Point mutations in a minibinder against a bacterial guanylate cyclase domain-containing protein

The target was a bacterial guanylate cyclase domain-containing protein, modelled with this sequence: MTSMNEDIAKNIVFDKLLGENSIPVRLRTKSSFSMGEIKILYHALDFLIDFYQEKTEIPKKLALVFVDVYGAFSFREGMYDKKMLNELEDIGIELQDKATQLLS

The starting minibinder had this sequence: SRRQYQIDRIEGLLERLPADPAAYLRRDLEVVAAQSDAAASIAALQSFAEDVERIFPDGDPDADDLLREIAVFIQILRMQ

Folding the sequences together gives this model.
Amino acid sequence: MTSMNEDIAKNIVFDKLLGENSIPVRLRTKSSFSMGEIKILYHALDFLIDFYQEKTEIPKKLALVFVDVYGAFSFREGMYDKKMLNELEDIGIELQDKATQLLS
Amino acid sequence: SRRQYQIDRIEGLLERLPADPAAYLRRDLEVVAAQSDAAASIAALQSFAEDVERIFPDGDPDADDLLREIAVFIQILRMQ
């Protein structure tokens, strides 16, 4: 969107993936999240992928986001029903793909 | 002002929605516009986003654009 820039996009990613009210924290505390939030997160990551496309460096805090994301959407059998586990796994796979694009 | 610019952008996005959802959600925008501090504005914007998701639970391209702009506005306020 025309208002988004690198700082805004980074802060969206940090809010959704690293903060006290992040999606990973909410998943561990059985609090709700929405697919709208996931779409916003994907948009911010896509902006950052384009922004860093021809750059050789990224902020360390942004890289840290992806160290934690691999396990954040993986849960043991019984933690959620099977449909939810599959949806969470799909989100984790998509985020890992975007991380690969961002860090490549 | 930066604040008024963001309010105007959201108003423009509301015009892309069907009339009944737009009229309902314009009330949310009025609440945002009435706030004078960042924390109250952020709370109003979060409530606004919740209403958008309630009205469009299966998603909508124009609603998605609106939600994205609300998220941008929240971050602008946090950066002040």
């Amino acid at each position: 969107m025309t208002s988004m820039n690198e700082d805004i996009a980074k802060n969206i990613v940090f809010d959704k993936l690293l903060g006290e009210n992040s999606i990973p924290v909410r998943l561990r505390t059985k609090s709700s999240f929405s697919m709208g939030e996931i779409k916003i997160l994907y948009h911010a990551l896509d902006f950052l992928i384009d922004f860093y496309q021809e750059k050789t460096e990224i902020p360390k805090k942004l890289a840290l986001v992806f160290v934690d994301v691999y396990g954040a959407f993986s849960f043991r059998e019984g933690m959620y029903d099977k449909k939810m586990l599959n949806e969470l796994e799909d989100i984790g796979i998509e985020l890992q793909d975007k991380a690969t694009q961002l860090l490549s | 002002s930066r604040r008024q610019y963001q309010i105007d952008r959201i108003e423009g996005l509301l015009e892309r929605l069907p009339a009944d959802p737009a009229a309902y959600l314009r009330r949310d925008l009025e609440v945002v516009a009435a706030q004078s501090d960042a924390a109250a504005s952020i709370a109003a914007l979060q409530s606004f986003a919740e209403d958008v998701e309630r009205i469009f639970p299966d998603g909508d391209p124009d609603a998605d654009d609106l939600l994205r702009e609300i998220a941008v506005f929240i971050q602008i306020l946090r950066m002040q």

All structures and effects on binding are a model's predictions, presumably reasonable but not measured.

In round 1, R9F in helix 1 of the binder was expected to reduce affinity relative to the starting design, which remained the parent. Neither version could be placed reliably on the target, so no contact explained the result.

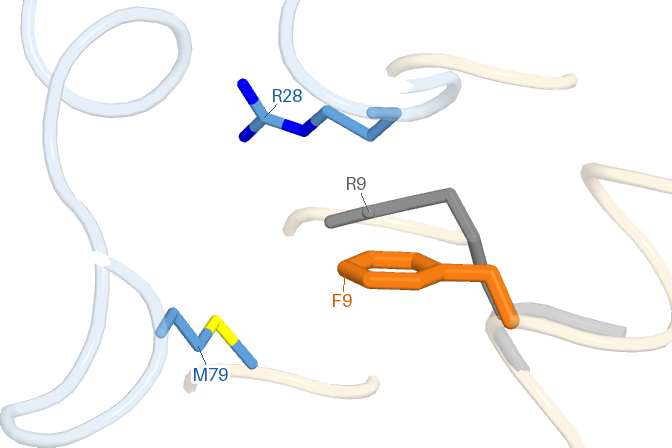
R9F near target R28 and M79, with the old binder laid onto the new pose (old side chain gray, new one orange, target residues blue). The close-ups each come from a single predicted structure, whose polar contacts are dashed; the text goes by what most predictions agree on, which may be fewer bonds.

Round 2 tested Q6F in the same helix, and predicted affinity again fell. The binding position was uncertain with either side chain, leaving the cause unclear.

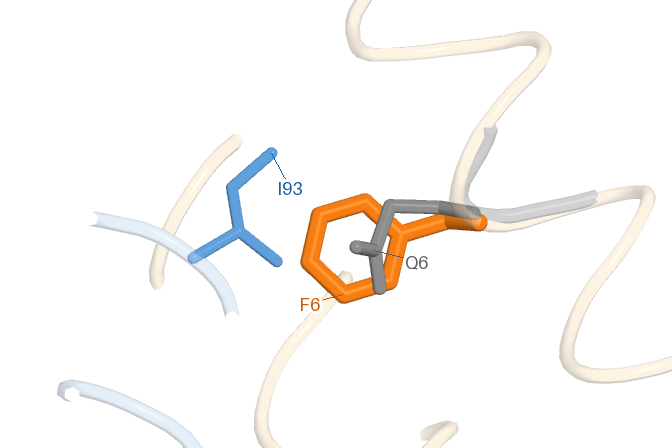
Q6F near target I93, with the old binder laid onto the new pose.

In round 3, R68S in helix 4 was expected to enhance affinity, and the variant became the parent. The binder now took a defined position, with S68 hydrogen-bonded to target H43. The long, positively charged arginine may have fitted poorly beside that histidine.

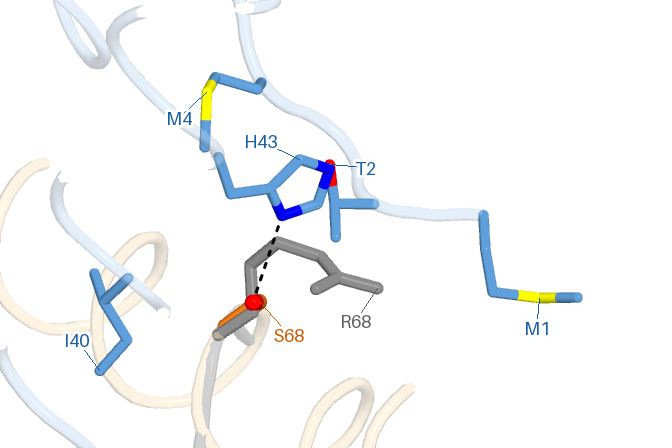
R68S with target M1, T2, M4, I40 and H43.

Round 4 introduced E53N in helix 3, which lowered predicted affinity. E53 had formed a hydrogen bond with target S34, whereas the variant had no reliable placement. Asparagine is shorter and uncharged, and either difference could have mattered.

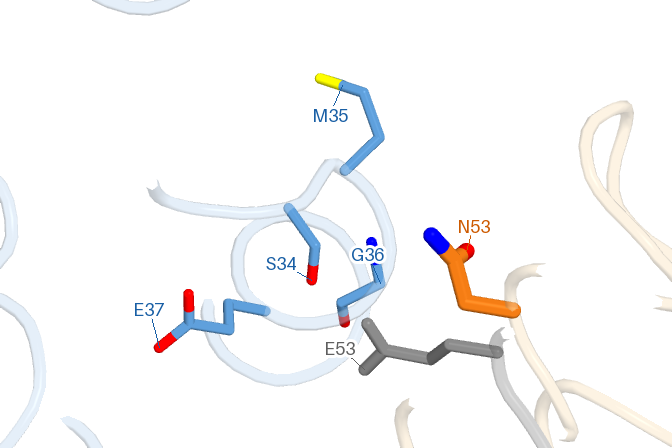
E53N with target S34, M35, G36 and E37.

R78K in helix 4, tested in round 5, was expected to enhance affinity and was carried forward. Both arginine and lysine formed a salt bridge with target D15, so the contacts did not explain the preference for lysine.

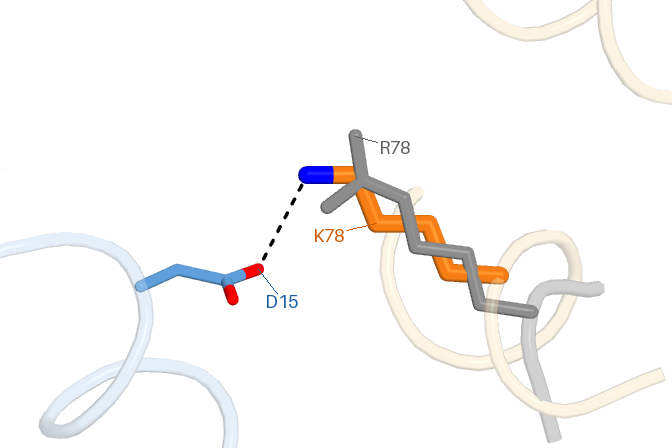
R78K with target D15.

In round 6, R2E in helix 1 raised predicted affinity and was kept. R2 had made no stable contact, but E2 lay against target M1 and T2, hydrogen-bonding to both backbones and to the T2 side chain. A carboxylate plausibly suited the hydrogen-bond donors at the target's N-terminus. Binder Y5 also gained contact with target M1, while binder I76 met target T2 and binder Q6 bonded to its backbone. Binder Q6 and E69 lost their hydrogen bonds to target S3.

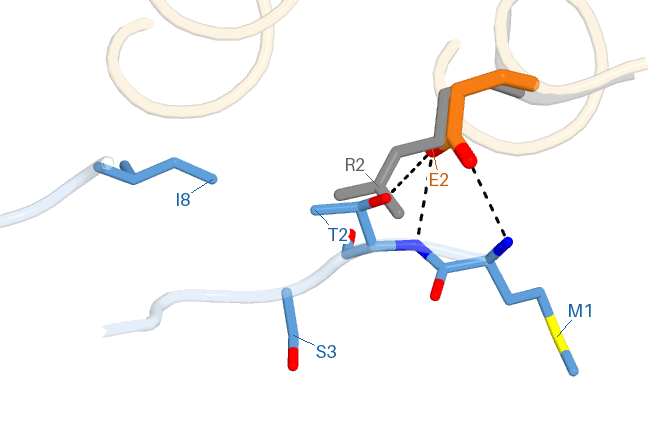
R2E with target M1, T2, S3 and I8.

Round 7 tested I76V in helix 4, which left expected affinity about the same and was not adopted. Both side chains rested against target T2, suggesting that this contact did not need isoleucine's extra carbon.

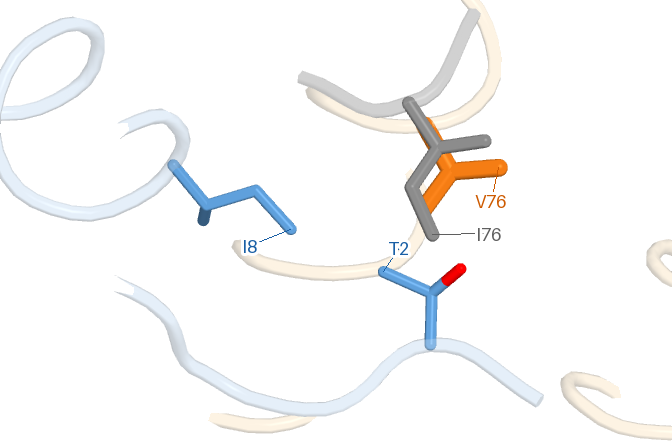
I76V with target T2 and I8.

In round 8, Q6I was expected to reduce affinity. Q6 had hydrogen-bonded to the backbone of target T2, which isoleucine only grazed. Binder E2 also lost its contact with target M1 and its backbone bonds to M1 and T2. The glutamine amide may have helped hold the target's N-terminus in place, a role a nonpolar side chain could not fill in the same way.

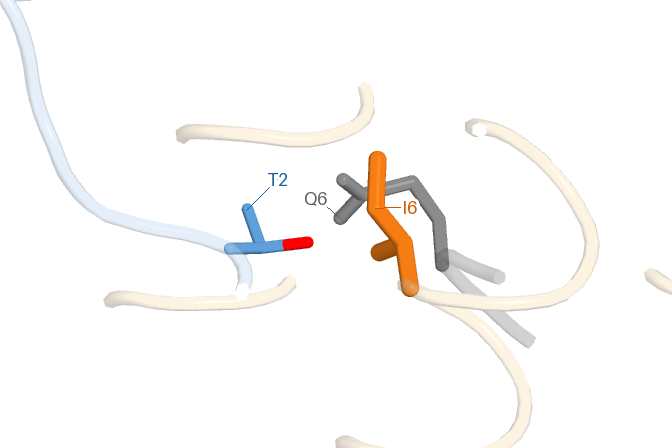
Q6I with target T2.

E2F, in round 9, was expected to reduce affinity sharply. E2 had hydrogen-bonded to target M1 and T2, and with phenylalanine the binder's position became uncertain. A rigid ring lacking the carboxylate was probably a poor match for these polar groups.

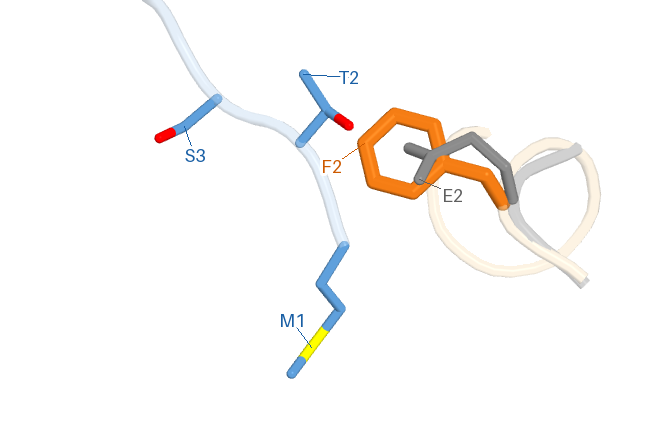
E2F with target M1, T2 and S3, the variant laid onto the earlier design's pose.

Round 10 placed Q75M in helix 4, which enhanced predicted affinity and gave a new parent. Q75 had contacted target I8, N11 and I12 and hydrogen-bonded to target D15. Methionine gave up that bond but lay against all the same residues. Its flexible, nonpolar chain presumably suited the isoleucines better than an amide did.

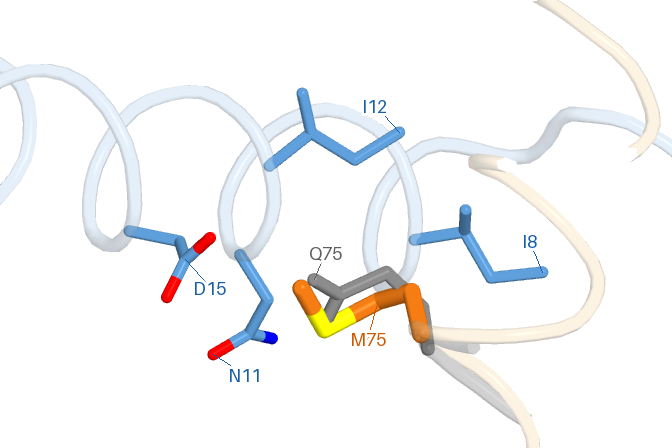
Q75M with target I8, N11, I12 and D15.

In round 11, M75L caused a large drop in expected affinity. Where M75 had fitted against target I8, N11, I12 and D15, the leucine variant could not be positioned with confidence. Hydrophobicity alone was apparently insufficient, and leucine's forked end may have been the wrong shape for this surface.

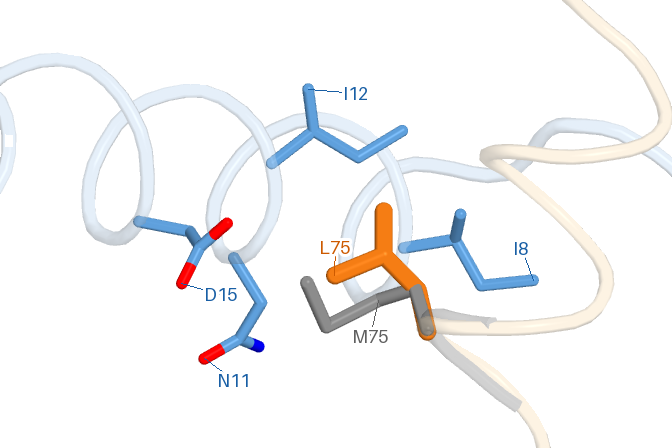
M75L with target I8, N11, I12 and D15, the variant laid onto the earlier design's pose.

Round 12 tested A71V in helix 4, which was expected to reduce affinity greatly. A71 had sat against target I40, and valine reached target I12 as well. However, binder E53 and S68 lost their hydrogen bonds to the target's G36 backbone and H43, respectively, and binder V72 lost contact with target M4. The added bulk may have wedged the surfaces apart.

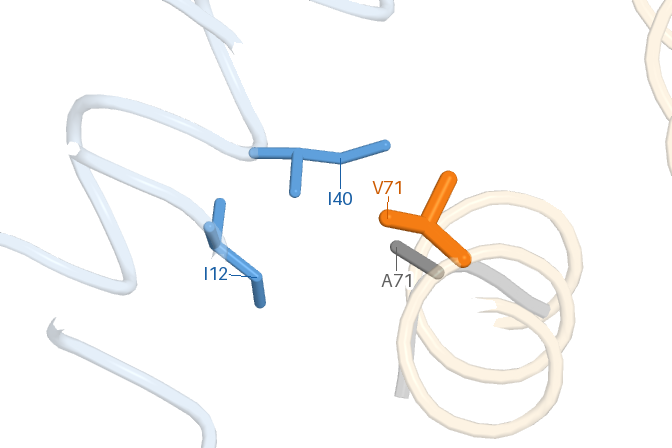
A71V with target I12 and I40.

In round 13, E2H lowered predicted affinity substantially. The parent's E2 had hydrogen-bonded to target T2, while the variant had no well-defined binding position. Since histidine is polar yet fared like phenylalanine, the site seemed to prefer glutamate's charge or flexibility to a ring.

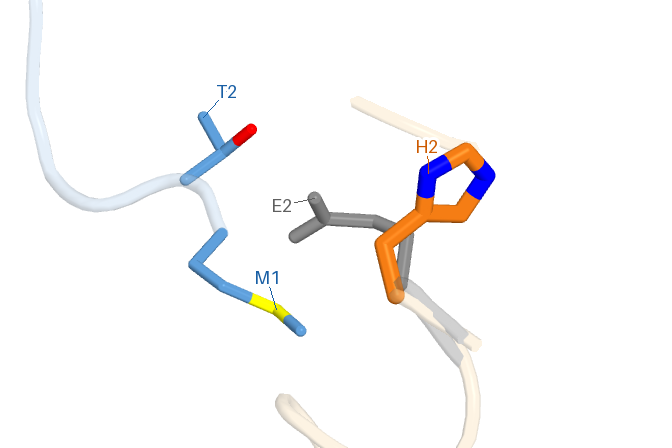
E2H with target M1 and T2, the variant laid onto the earlier design's pose.

E53Q, in round 14, was expected to reduce affinity. Glutamine kept the hydrogen bond to target S34 but lost the one to the backbone of target G36, and the binder shifted. Glutamine matches glutamate in length, so this result, together with E53N, pointed to a role for the carboxylate itself.

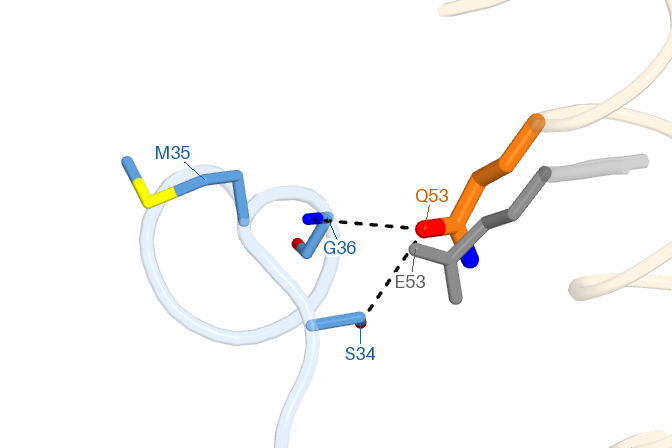
E53Q with target S34, M35 and G36.

In round 15, S68I was expected to enhance affinity and was carried forward. Serine's hydrogen bond to target H43 gave way to nonpolar contact with the same residue, and binder R9 gained a hydrogen bond to the backbone of target M1. The site appeared to favor uncharged side chains shorter than arginine, and covering the histidine may have been worth more than bonding to it.

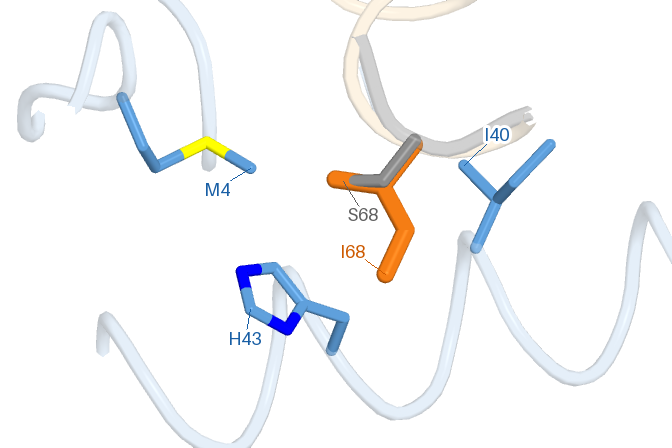
S68I with target M4, I40 and H43.

Round 16 introduced A71I, and predicted affinity fell steeply. Isoleucine touched target I40 as alanine had, but the salt bridge between binder K78 and target D15 disappeared. As with valine, a larger residue here seemed to disturb contacts elsewhere.

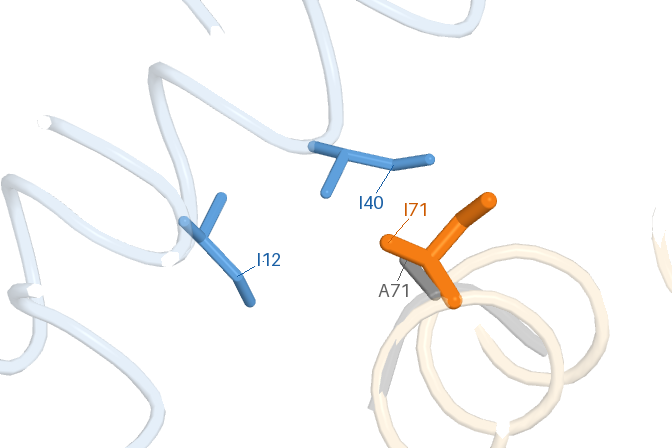
A71I with target I12 and I40.

In round 17, M75T was expected to leave affinity essentially unchanged, and the parent was retained. Threonine still met target I8 and I12 but no longer reached N11 or D15. Binder E2 regained contact and hydrogen bonds with target T2, while binder R9 lost its bond to target M1 and binder E69 and V72 parted from target S3. These changes may have offset one another, or contact with the isoleucines may have been enough.

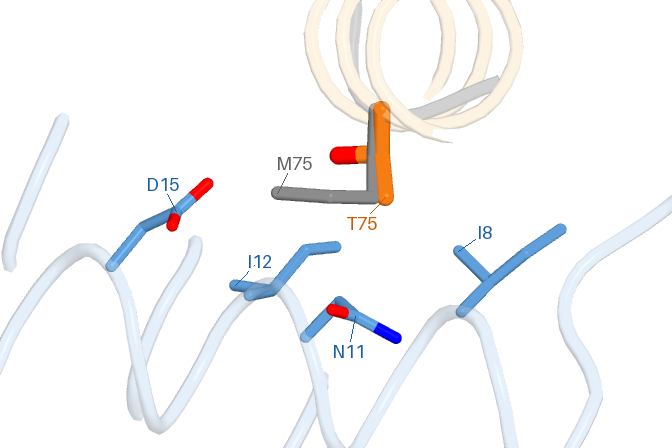
M75T with target I8, N11, I12 and D15.

The best design was that of round 15, which carried R2E, R68I, Q75M and R78K relative to the start. Its interface was confidently modelled, and its expected affinity was far higher than that of the starting design.

Its sequence was: SERQYQIDRIEGLLERLPADPAAYLRRDLEVVAAQSDAAASIAALQSFAEDVERIFPDGDPDADDLLIEIAVFIMILKMQ

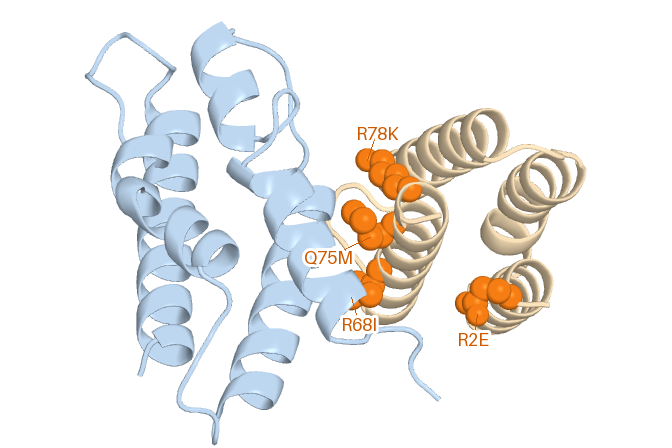
The final complex, with the target in pale blue, the binder in pale orange and the side chains that differ from the start as orange spheres.

Overall, the predictions favored a binder that presented a nonpolar face on helix 4. I68 covered target H43, A71 met target I40, and V72, M75, I76 and M79 gathered around target I8, with M75 extending to target N11, I12 and D15. Salt bridges flanked this face, from binder D64 to target K39 and from binder K78 to target D15, where lysine was preferred to arginine. Binder E53 hydrogen-bonded to target S34 and G36, and binder R9 and E69 to target M1 and S3, respectively. Glutamate at binder position 2 and glutamine at 6 were also favored, although their bonds to the target's N-terminus were not among the final contacts. Position 71 did best with a small alanine, and position 75 with methionine or threonine. The predictions argued against branched bulk at 71, leucine at 75, arginine at 68, neutral amides at 53, aromatic rings at 2, and the hydrophobic replacements tried at 6 and 9.